Target, a glycosyltransferase 2-like domain-containing protein from Cyanophyceae: MVDWRTKTPVAILIYKRPSTTEKVFEAIRQAKPSKLLVVANAPRPDKPGEAEQCAAARAIIEQVDWDCEVLKNYADQHLNCKDRIASGLNWIFENAERAIVFEDDCVPHPTFFSSVMRCLSATRMMNE
Starting binder, a 64-residue minibinder: QDGKYYEIELGKGQKIPILPRPISKNYQTATDIIRENGKIKATAYIFNIDTEELTVKSFEYDLQ

Backbone model:
């Protein structure tokens, strides 16, 4: 039940899609991880509206309302996708030995998170 | 088959394919990554939203 939800640190990669970020965040809220690592890219300076979208996506993280250690790596300058993912993963593993990594590029299917979490609970480390 | 995964450079000089790049929006992914004992172990969960099938792929890399 709650125990499987709190054992693995969760990481989420966010950018400029606040509506999608919100739906992924709600799925994470249901899992109630005890540690959440957030990697956010920065807006492109020549794209109108992108600064507000990035800020809105980041603001969703402030809605954590359960017992959770939240660590944030919010970029100050825009990075291409490859560089943001690589730097983000390096930072995640400076702060955790393990993380399950999600992206916010689409609305999660209702059973996606439970399917993944069920597989995590059944791993060889949890074969008890 | 070719790079259906993001290749990332860890430790400056080792490129590894580690995060799935779904061909279409019909897939959702999560990747469980463990860094221990100089290794990275990754399990990619690739979910087809149309069929509700979950594909699980695991790989392991030694870090320098």
């Amino acid at each position: 039940m709650v125990d499987w939800r709190t054992k693995t640190p969760v990481a989420i990669l966010i950018y400029k899609r606040p509506s999608t970020t919100e739906k992924v965040f709600e799925a994470i809220r249901q899992a109630k991880p005890s540690k959440l690592l957030v990697v956010a890219n920065a807006p492109r300076p020549d794209k109108p509206g992108e600064a507000e979208q990035c800020a809105a996506a980041r603001a969703i993280i402030e809605q954590v309302d359960w017992d959770c250690e939240v660590l944030k790596n919010y970029a100050d300058q825009h990075l291409n996708c490859k560089d943001r993912i690589a730097s983000g993963l390096n930072w995640i593993f400076e702060n955790a030995e393990r993380a399950i990594v999600f992206e916010d590029d689409c609305v999660p299917h209702p059973t996606f998170f439970s399917s993944v979490m069920r597989c995590l609970s059944a791993t060889r480390m949890m074969n008890e | 088959q070719d790079g259906k995964y993001y290749e990332i450079e860890l430790g400056k000089g080792q490129k590894i394919p580690i995060l799935p790049r779904p061909i279409s929006k019909n897939y959702q992914t999560a990747t469980d990554i463990i860094r221990e004992n100089g290794k990275i172990k990754a399990t990619a969960y690739i979910f087809n939203i149309d069929t509700e099938e979950l594909t699980v792929k695991s790989f392991e890399y030694d870090l320098q």

The site on the target combines an exposed strand (R98 to E103), one helix on either side of it (C81 to F93, and T111 to R124) and a loop around C106 to H109. The binder's strand 3 lay along the target's strand: T31, I33 and R35 paired backbone to backbone with the target's V101, A99 and E97. Also on strand 3, Q28 reached the C106-H109 loop, A30 sat on I100, F102 and V116, and D32 made a salt bridge with R98. The binder's Y6, I8 and L19 covered the first helix, while Y45, F47 and L54 covered the second. I49 and E52 sat against H109.

Everything here, structures and outcomes alike, comes from a computer model's prediction; nobody has tested binding at the bench.

Think of E7->S/I34->L/L54->S as a predicted downgrade to binding, a plain one, so the starting binder remained the best design so far. On strand 5, L54 had rested on the target's S115, and S54 lost that contact, probably because a small polar side chain offers little greasy surface. On strand 3, L34 still touched R98, as I34 had. Position 7, on strand 1, made only marginal contact either way. The three substitutions came together, so the blame can't be divided.

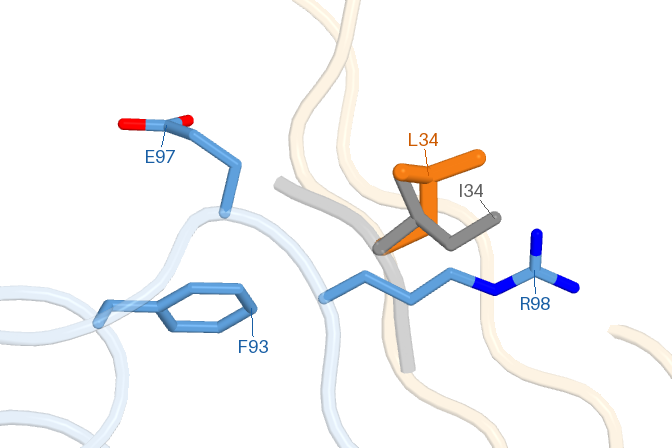
Close-up of I34->L, with the old side chain in gray, the new one in orange and the target's F93, E97 and R98 in blue. Here and below, any dashes link polar atoms that lie close in one sampled model; the text follows the consensus of the predictions, so the two can differ.

Status of T31->A/D32->Y/Y45->F: predicted affinity plainly improved over the starting binder, and all three were carried forward. On strand 3, D32 had a salt bridge with the target's R98 and a contact with L120. Y32 gave up the salt bridge but covered R98, A99, I100 and L120, and that broad aromatic surface may suit this mostly greasy patch better than a small charge. On strand 4, F45 kept V116 and C119, swapping L120 for I100. A31 kept the backbone pairing with V101. The gain belongs to the trio.

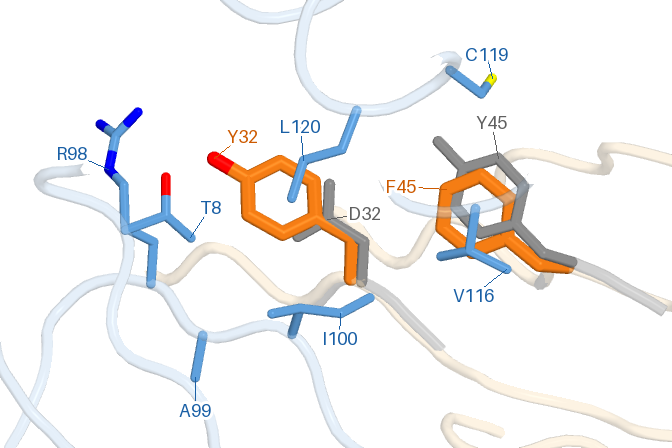
Close-up of D32->Y and Y45->F beside the target's T8, R98, A99, I100, V116, C119 and L120.

One would expect the L19->P/Y32->F/I49->N variant, compared with the best design so far, to bind the target far more weakly, so it was dropped. Before the change, L19 on strand 2 touched the target's V101 and E103, Y32 covered R98 through L120, and the loop residue I49 sat on H109. The model could not place the new complex dependably, so the replacements' contacts can't be read. Proline can't donate a backbone hydrogen bond, which makes P19 a plausible culprit within a strand, but nothing isolates it.

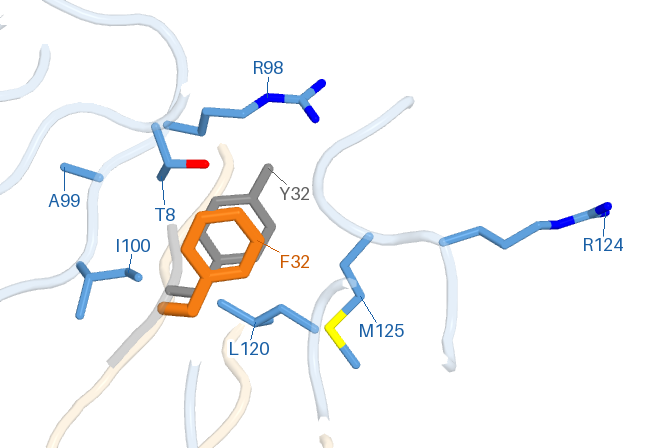
Close-up of Y32->F beside the target's T8, R98, A99, I100, L120, R124 and M125.

Think of L19->F/Y32->D/I34->L/F45->Y as a downgrade in predicted binding, again a plain one, and the best design so far held. D32 regained the salt bridge with the target's R98 but lost A99 and I100, while Y45 lost I100. F19 actually added L13 to its contacts, and L34 added E97. A likely reading is that one charge pair didn't make up for the lost aromatic cover, though four substitutions moved at once.

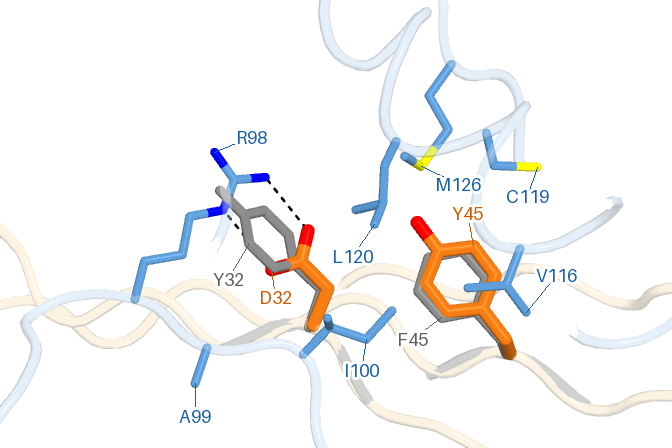
Close-up of Y32->D and F45->Y beside the target's R98, A99, I100, V116, C119, L120 and M126.

Status of A30->S/Y32->H/F47->L/E52->Q: predicted affinity greatly diminished versus the best design so far, which stayed put. Two polar contacts appeared, from S30's side chain to the backbone of the target's V101 and from Q52 to H109. Against that, H32 no longer touched R98 or A99, and on strand 4 L47 kept only F112, where F47 had also covered H109 and S115. Leucine is smaller than phenylalanine and lacks its ring, which may explain the thinner cover there.

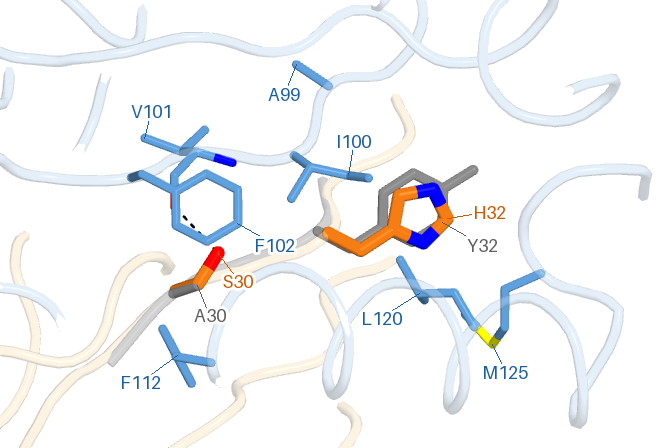
Close-up of Y32->H and A30->S beside the target's A99, I100, V101, F102, F112, L120 and M125.

One would expect the E7->V/L10->Y/Y32->V/I33->Y variant, compared with the best design so far, to bind the target much more weakly; none of it was kept. I33, on strand 3, had sat against the target's F93 and V101 while its backbone paired with A99. Next door, Y32 covered R98, A99, I100 and L120. Positions 7 and 10 on strand 1 contributed little. The model gave no trustworthy arrangement for the new complex. Swapping bulk at two neighboring strand positions may have upset the fit, but that is a guess.

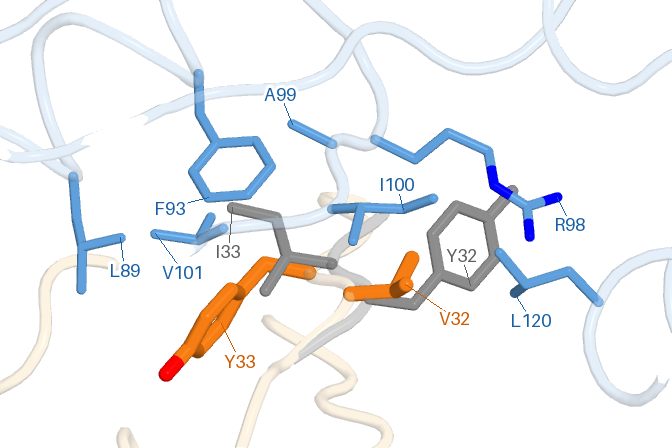
Close-up of Y32->V and I33->Y beside the target's L89, F93, R98, A99, I100, V101 and L120.

Think of L19->Y/A30->R/F47->W as a large downgrade in predicted binding, leaving the best design so far unchanged. A30 was a small residue against the target's F102, and F47 filled a spot between H109, F112 and S115. L19 touched V101 and E103. All three replacements were bigger, and the model found no reliable placement for them. Crowding is a reasonable suspicion, especially for a long charged arginine at position 30, but the three can't be separated.

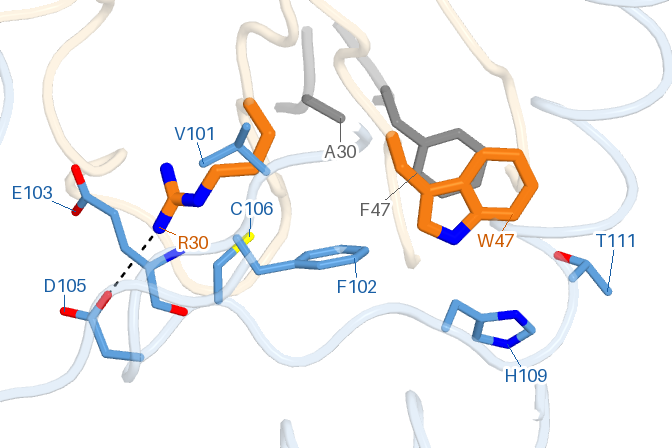
Close-up of F47->W and A30->R beside the target's V101, F102, E103, D105, C106, H109 and T111.

Status of Y32->D/F45->V: predicted affinity sharply diminished versus the best design so far, so Y32 and F45 stayed. D32 formed salt bridges with both R98 and R124 of the target and still touched I100 and L120, but it lost A99. V45 kept V116 and C119 and gained L120, yet lost I100. Both substitutions removed an aromatic ring, the likeliest common thread, and the added charge pairing evidently didn't compensate in the model.

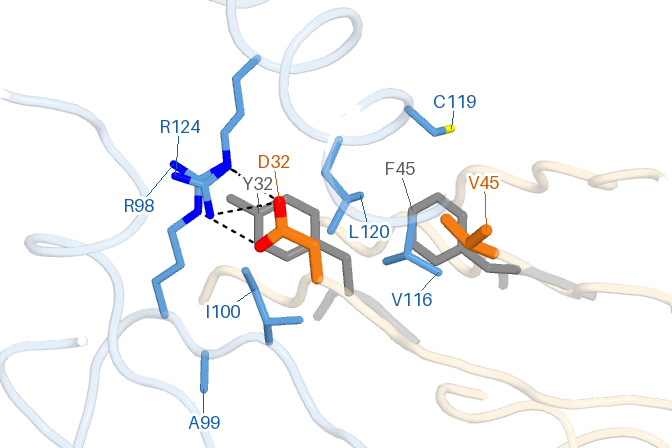
Close-up of Y32->D and F45->V beside the target's R98, A99, I100, V116, C119, L120 and R124.

One would expect the K12->D/S58->Y variant, compared with the best design so far, to bind the target more tightly, by a plain margin, and both substitutions were carried forward. Position 12 is in a loop and position 58 on strand 5, and neither touched the target before or after. Elsewhere, Y32 gained a hydrogen bond to the target's R98, while L19 lost E103. The contacts don't really explain this prediction.

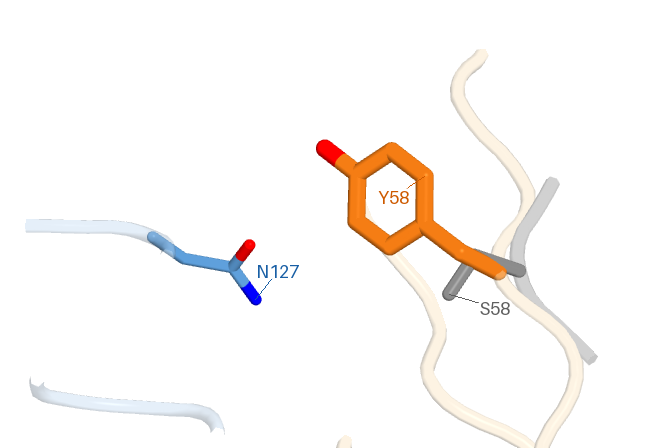
Close-up of S58->Y, with the target's N127 drawn.

Think of I16->L/I34->K/A42->V/I49->N as an upgrade to predicted binding, a plain one, and all four became part of the best design so far. K34 kept the contact with the target's R98, which is curious given that both are positively charged. N49 still sat on H109, and its backbone now hydrogen-bonded there too. Positions 16 and 42, on strands 2 and 4, touched nothing on the target. On strand 1, I8 gained N90 and F93, and E9 paired backbone to backbone with A86. A better seat for strand 1 may have helped, but no single substitution can claim it.

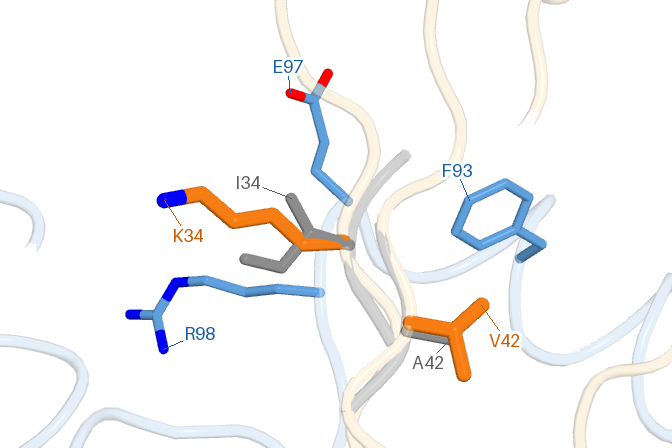
Close-up of I34->K and A42->V beside the target's F93, E97 and R98.

Status of A30->L/F45->V/F47->I/L54->K: predicted affinity greatly diminished versus the best design so far, which was kept. F45 had covered the target's I100, V116, C119 and L120; F47 had covered H109, F112 and S115; and L54 had touched S115 and V116. This design took both rings away and put a charge where L54 had been greasy, which may have weakened the grip on the second helix. The model could not settle on a pose, so the new contacts are unknown.

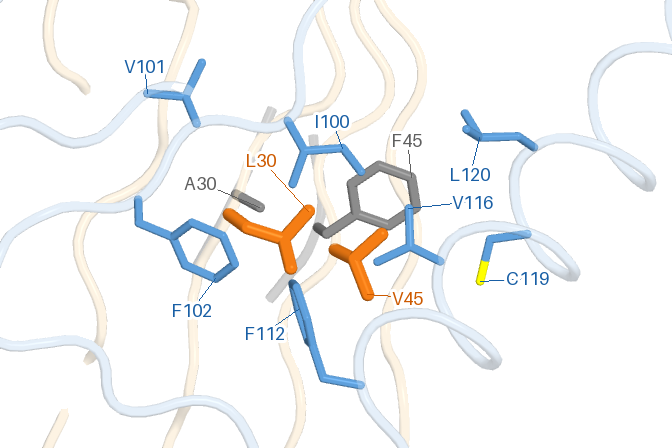
Close-up of A30->L and F45->V beside the target's I100, V101, F102, F112, V116, C119 and L120.

One would expect the I8->V/G11->K/I23->P variant, compared with the best design so far, to bind the target about as tightly; with no gain predicted, it wasn't adopted. V8 kept the target's L89 but traded N90 and F93 for A86. K11, in a loop, gained a salt bridge with E94 and a backbone hydrogen bond to N90, while E9 lost its pairing with A86. P23 touched nothing. Gains and losses may simply have cancelled. Valine is also greasy, so V8 kept the character of the spot.

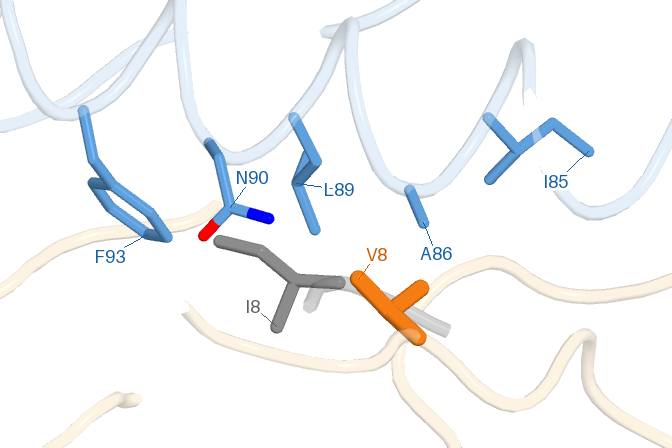
Close-up of I8->V beside the target's I85, A86, L89, N90 and F93.

Think of G11->K/K57->E as a plain downgrade in predicted binding; the best design so far kept G11 and K57. This time K11 made no steady contact with the target, and neither did E57 on strand 5. E9 again lost its backbone pairing with the target's A86, although L19 gained V101 and I33 gained A99. The lost pairing may have mattered, but the previous design lost it too without a predicted penalty, so the cause stays open.

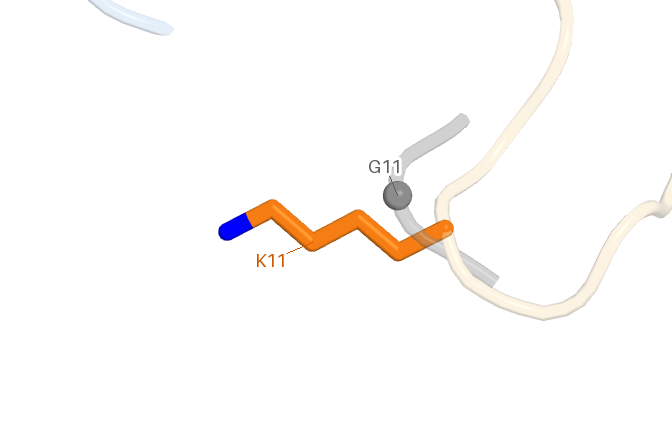
Close-up of G11->K, where no target residue is close enough to be drawn.

Status of N26->K/I46->L: predicted affinity far below that of the best design so far, so both were discarded. N26 is in a loop and I46 on strand 4, between F45 and F47, and neither touched the target before or after. The effect showed up on strand 1, where I8 exchanged the target's N90 and F93 for A86, and E9 lost its pairing with A86. I46 may help pack the binder's own interior, but the contacts can't confirm that.

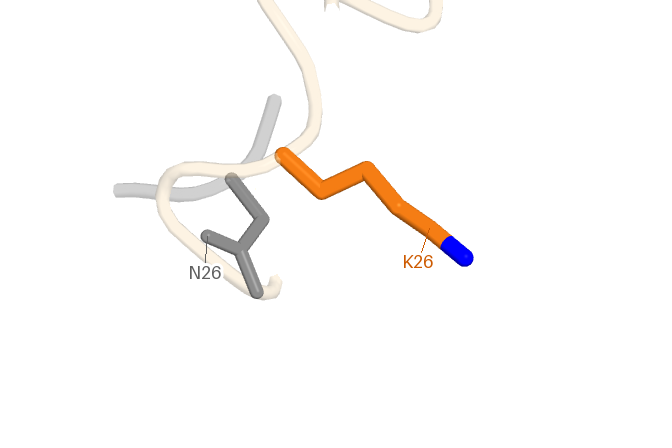
Close-up of N26->K, where no target residue is close enough to be drawn.

One would expect the E7->F/T29->L/R35->F variant, compared with the best design so far, to bind the target much more weakly, and it went no further. R35, on strand 3, had touched the target's F93, hydrogen-bonded through its side chain to F93's backbone, and paired with E97 through its own backbone. F35 kept the packing and the pairing but lost the side-chain bond, as phenylalanine has no polar group to make it. I8 and I40 also came off F93, and E9 lost A86.

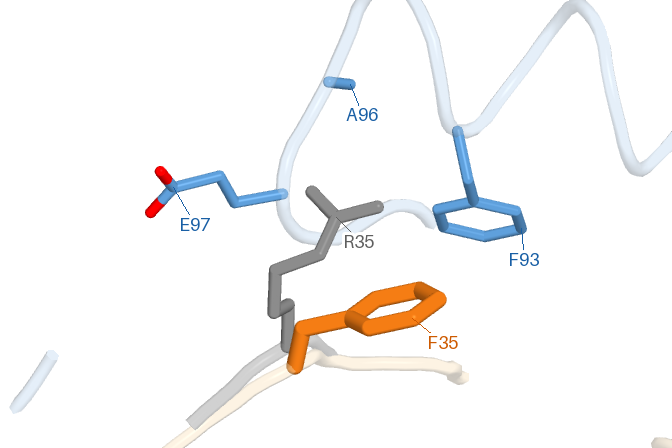
Close-up of R35->F beside the target's F93, A96 and E97.

Think of Y32->R/K34->W as a large downgrade in predicted binding, and the best design so far stood. Y32 had covered the target's R98, A99, I100 and L120 and hydrogen-bonded to R124. R32 kept only I100 and L120 and brought its positive charge close to R98, a probable source of repulsion. W34 still touched R98, as K34 had, so its share of the loss is unclear.

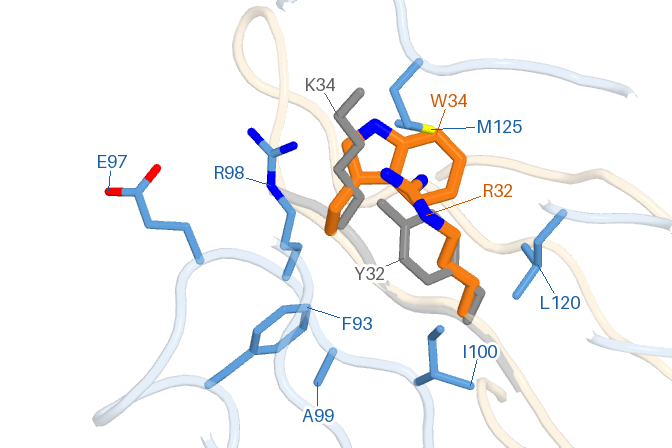
Close-up of Y32->R and K34->W beside the target's F93, E97, R98, A99, I100, L120 and M125.

Status of I8->E/E9->T/Y32->F/I33->N: predicted affinity greatly diminished versus the best design so far, with nothing carried over. I8 had sat on the target's L89, N90 and F93, and I33 on F93. Both spots are largely greasy, so a charged E8 and a polar N33 probably suited them poorly. The model offered no dependable pose, and F32's own effect can't be picked out.

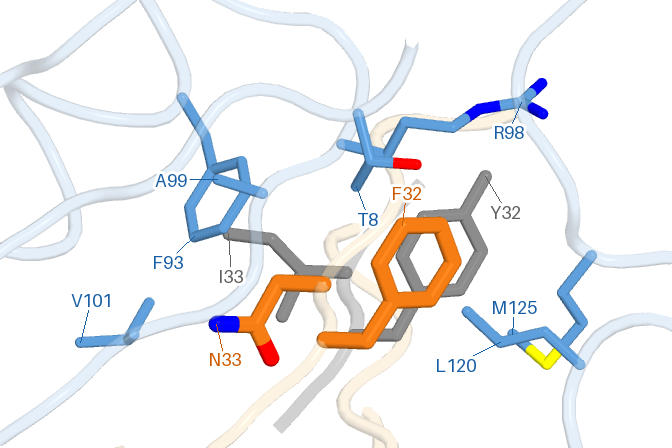
Close-up of Y32->F and I33->N beside the target's T8, F93, R98, A99, V101, L120 and M125.

One would expect the A31->T/R35->K variant, compared with the best design so far, to bind the target far more weakly, so A31 and R35 remained. T31 kept its backbone pairing with the target's V101. K35 kept the packing on F93 and the pairing with E97 but lost the side-chain hydrogen bond to F93's backbone. Matching arginine's positive charge was therefore not enough to keep that bond. Y6 also came away from C81 and I85, so the loss isn't R35's alone to explain.

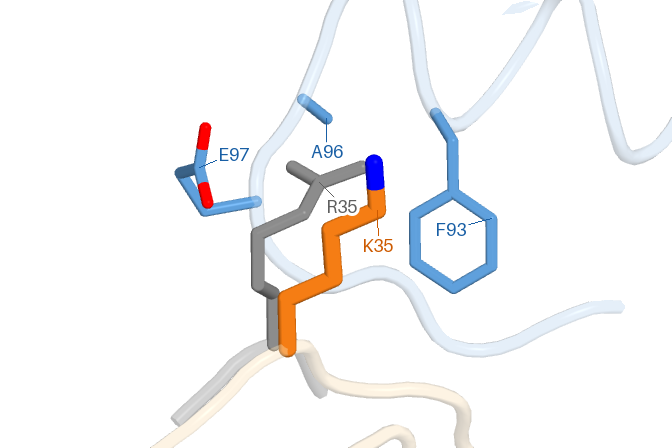
Close-up of R35->K beside the target's F93, A96 and E97.

Think of L10->Q/A31->V/R35->L as a large downgrade in predicted binding, and the best design so far was unchanged. L35 still packed on the target's F93 and paired with E97, but a leucine side chain can't hydrogen-bond, so the link to F93's backbone was gone. V31 kept its pairing with V101. The binder's R21 gained salt bridges with E103 and D105, while I8 lost N90 and F93 and E9 lost A86.

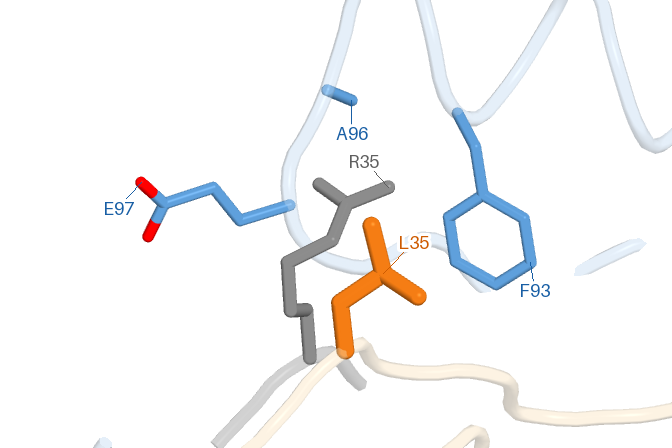
Close-up of R35->L beside the target's F93, A96 and E97.

The overall best was therefore the design carrying K12->D, I16->L, T31->A, D32->Y, I34->K, A42->V, Y45->F, I49->N and S58->Y, predicted to bind far better than the starting binder: QDGKYYEIELGDGQKLPILPRPISKNYQTAAYIKRENGKIKVTAFIFNNDTEELTVKYFEYDLQ

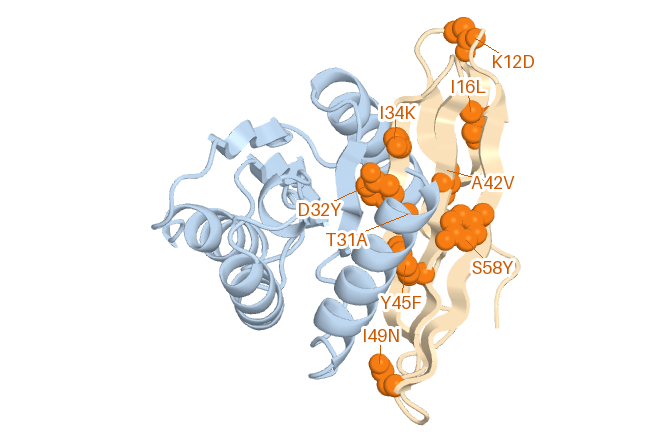
The whole final complex, with the target in pale blue, the binder in pale orange and the side chains that differ from the start as orange spheres.

So what does this target want from a binder? The predictions favor a strand laid along the target's R98-V101 edge, with Y32 at its center. Aspartate, phenylalanine, histidine, valine and arginine all sat there in lower-ranked designs, always with other changes alongside. A salt bridge to R98 alone didn't seem to be enough, and a positive charge beside it looks best avoided.

R35 deserves protection. Phenylalanine, lysine and leucine each kept the contact with the target's F93 but lost the side-chain hydrogen bond to its backbone, and every one of those designs fell far behind. Their partner substitutions leave some doubt.

Against the second helix, the predictions favor aromatic rings at 45 and 47, with phenylalanine ahead in both places, and a greasy L54. Position 30 did best as a small alanine facing F102; serine, leucine and arginine all appeared in losing groups. Along the first helix, keep I8 greasy (valine looked tolerable) and I33 as it is, and avoid polar or charged replacements at either. At 34, lysine came with a gain, while leucine and tryptophan came with losses, for reasons the contacts don't show. N49 looks good beside H109, though it also appeared in one failed group.

Finally, don't treat residues that never touch the target as free to change. K12->D/S58->Y came with a predicted gain and N26->K/I46->L with a large predicted loss, and the contacts at those positions would have warned you of neither.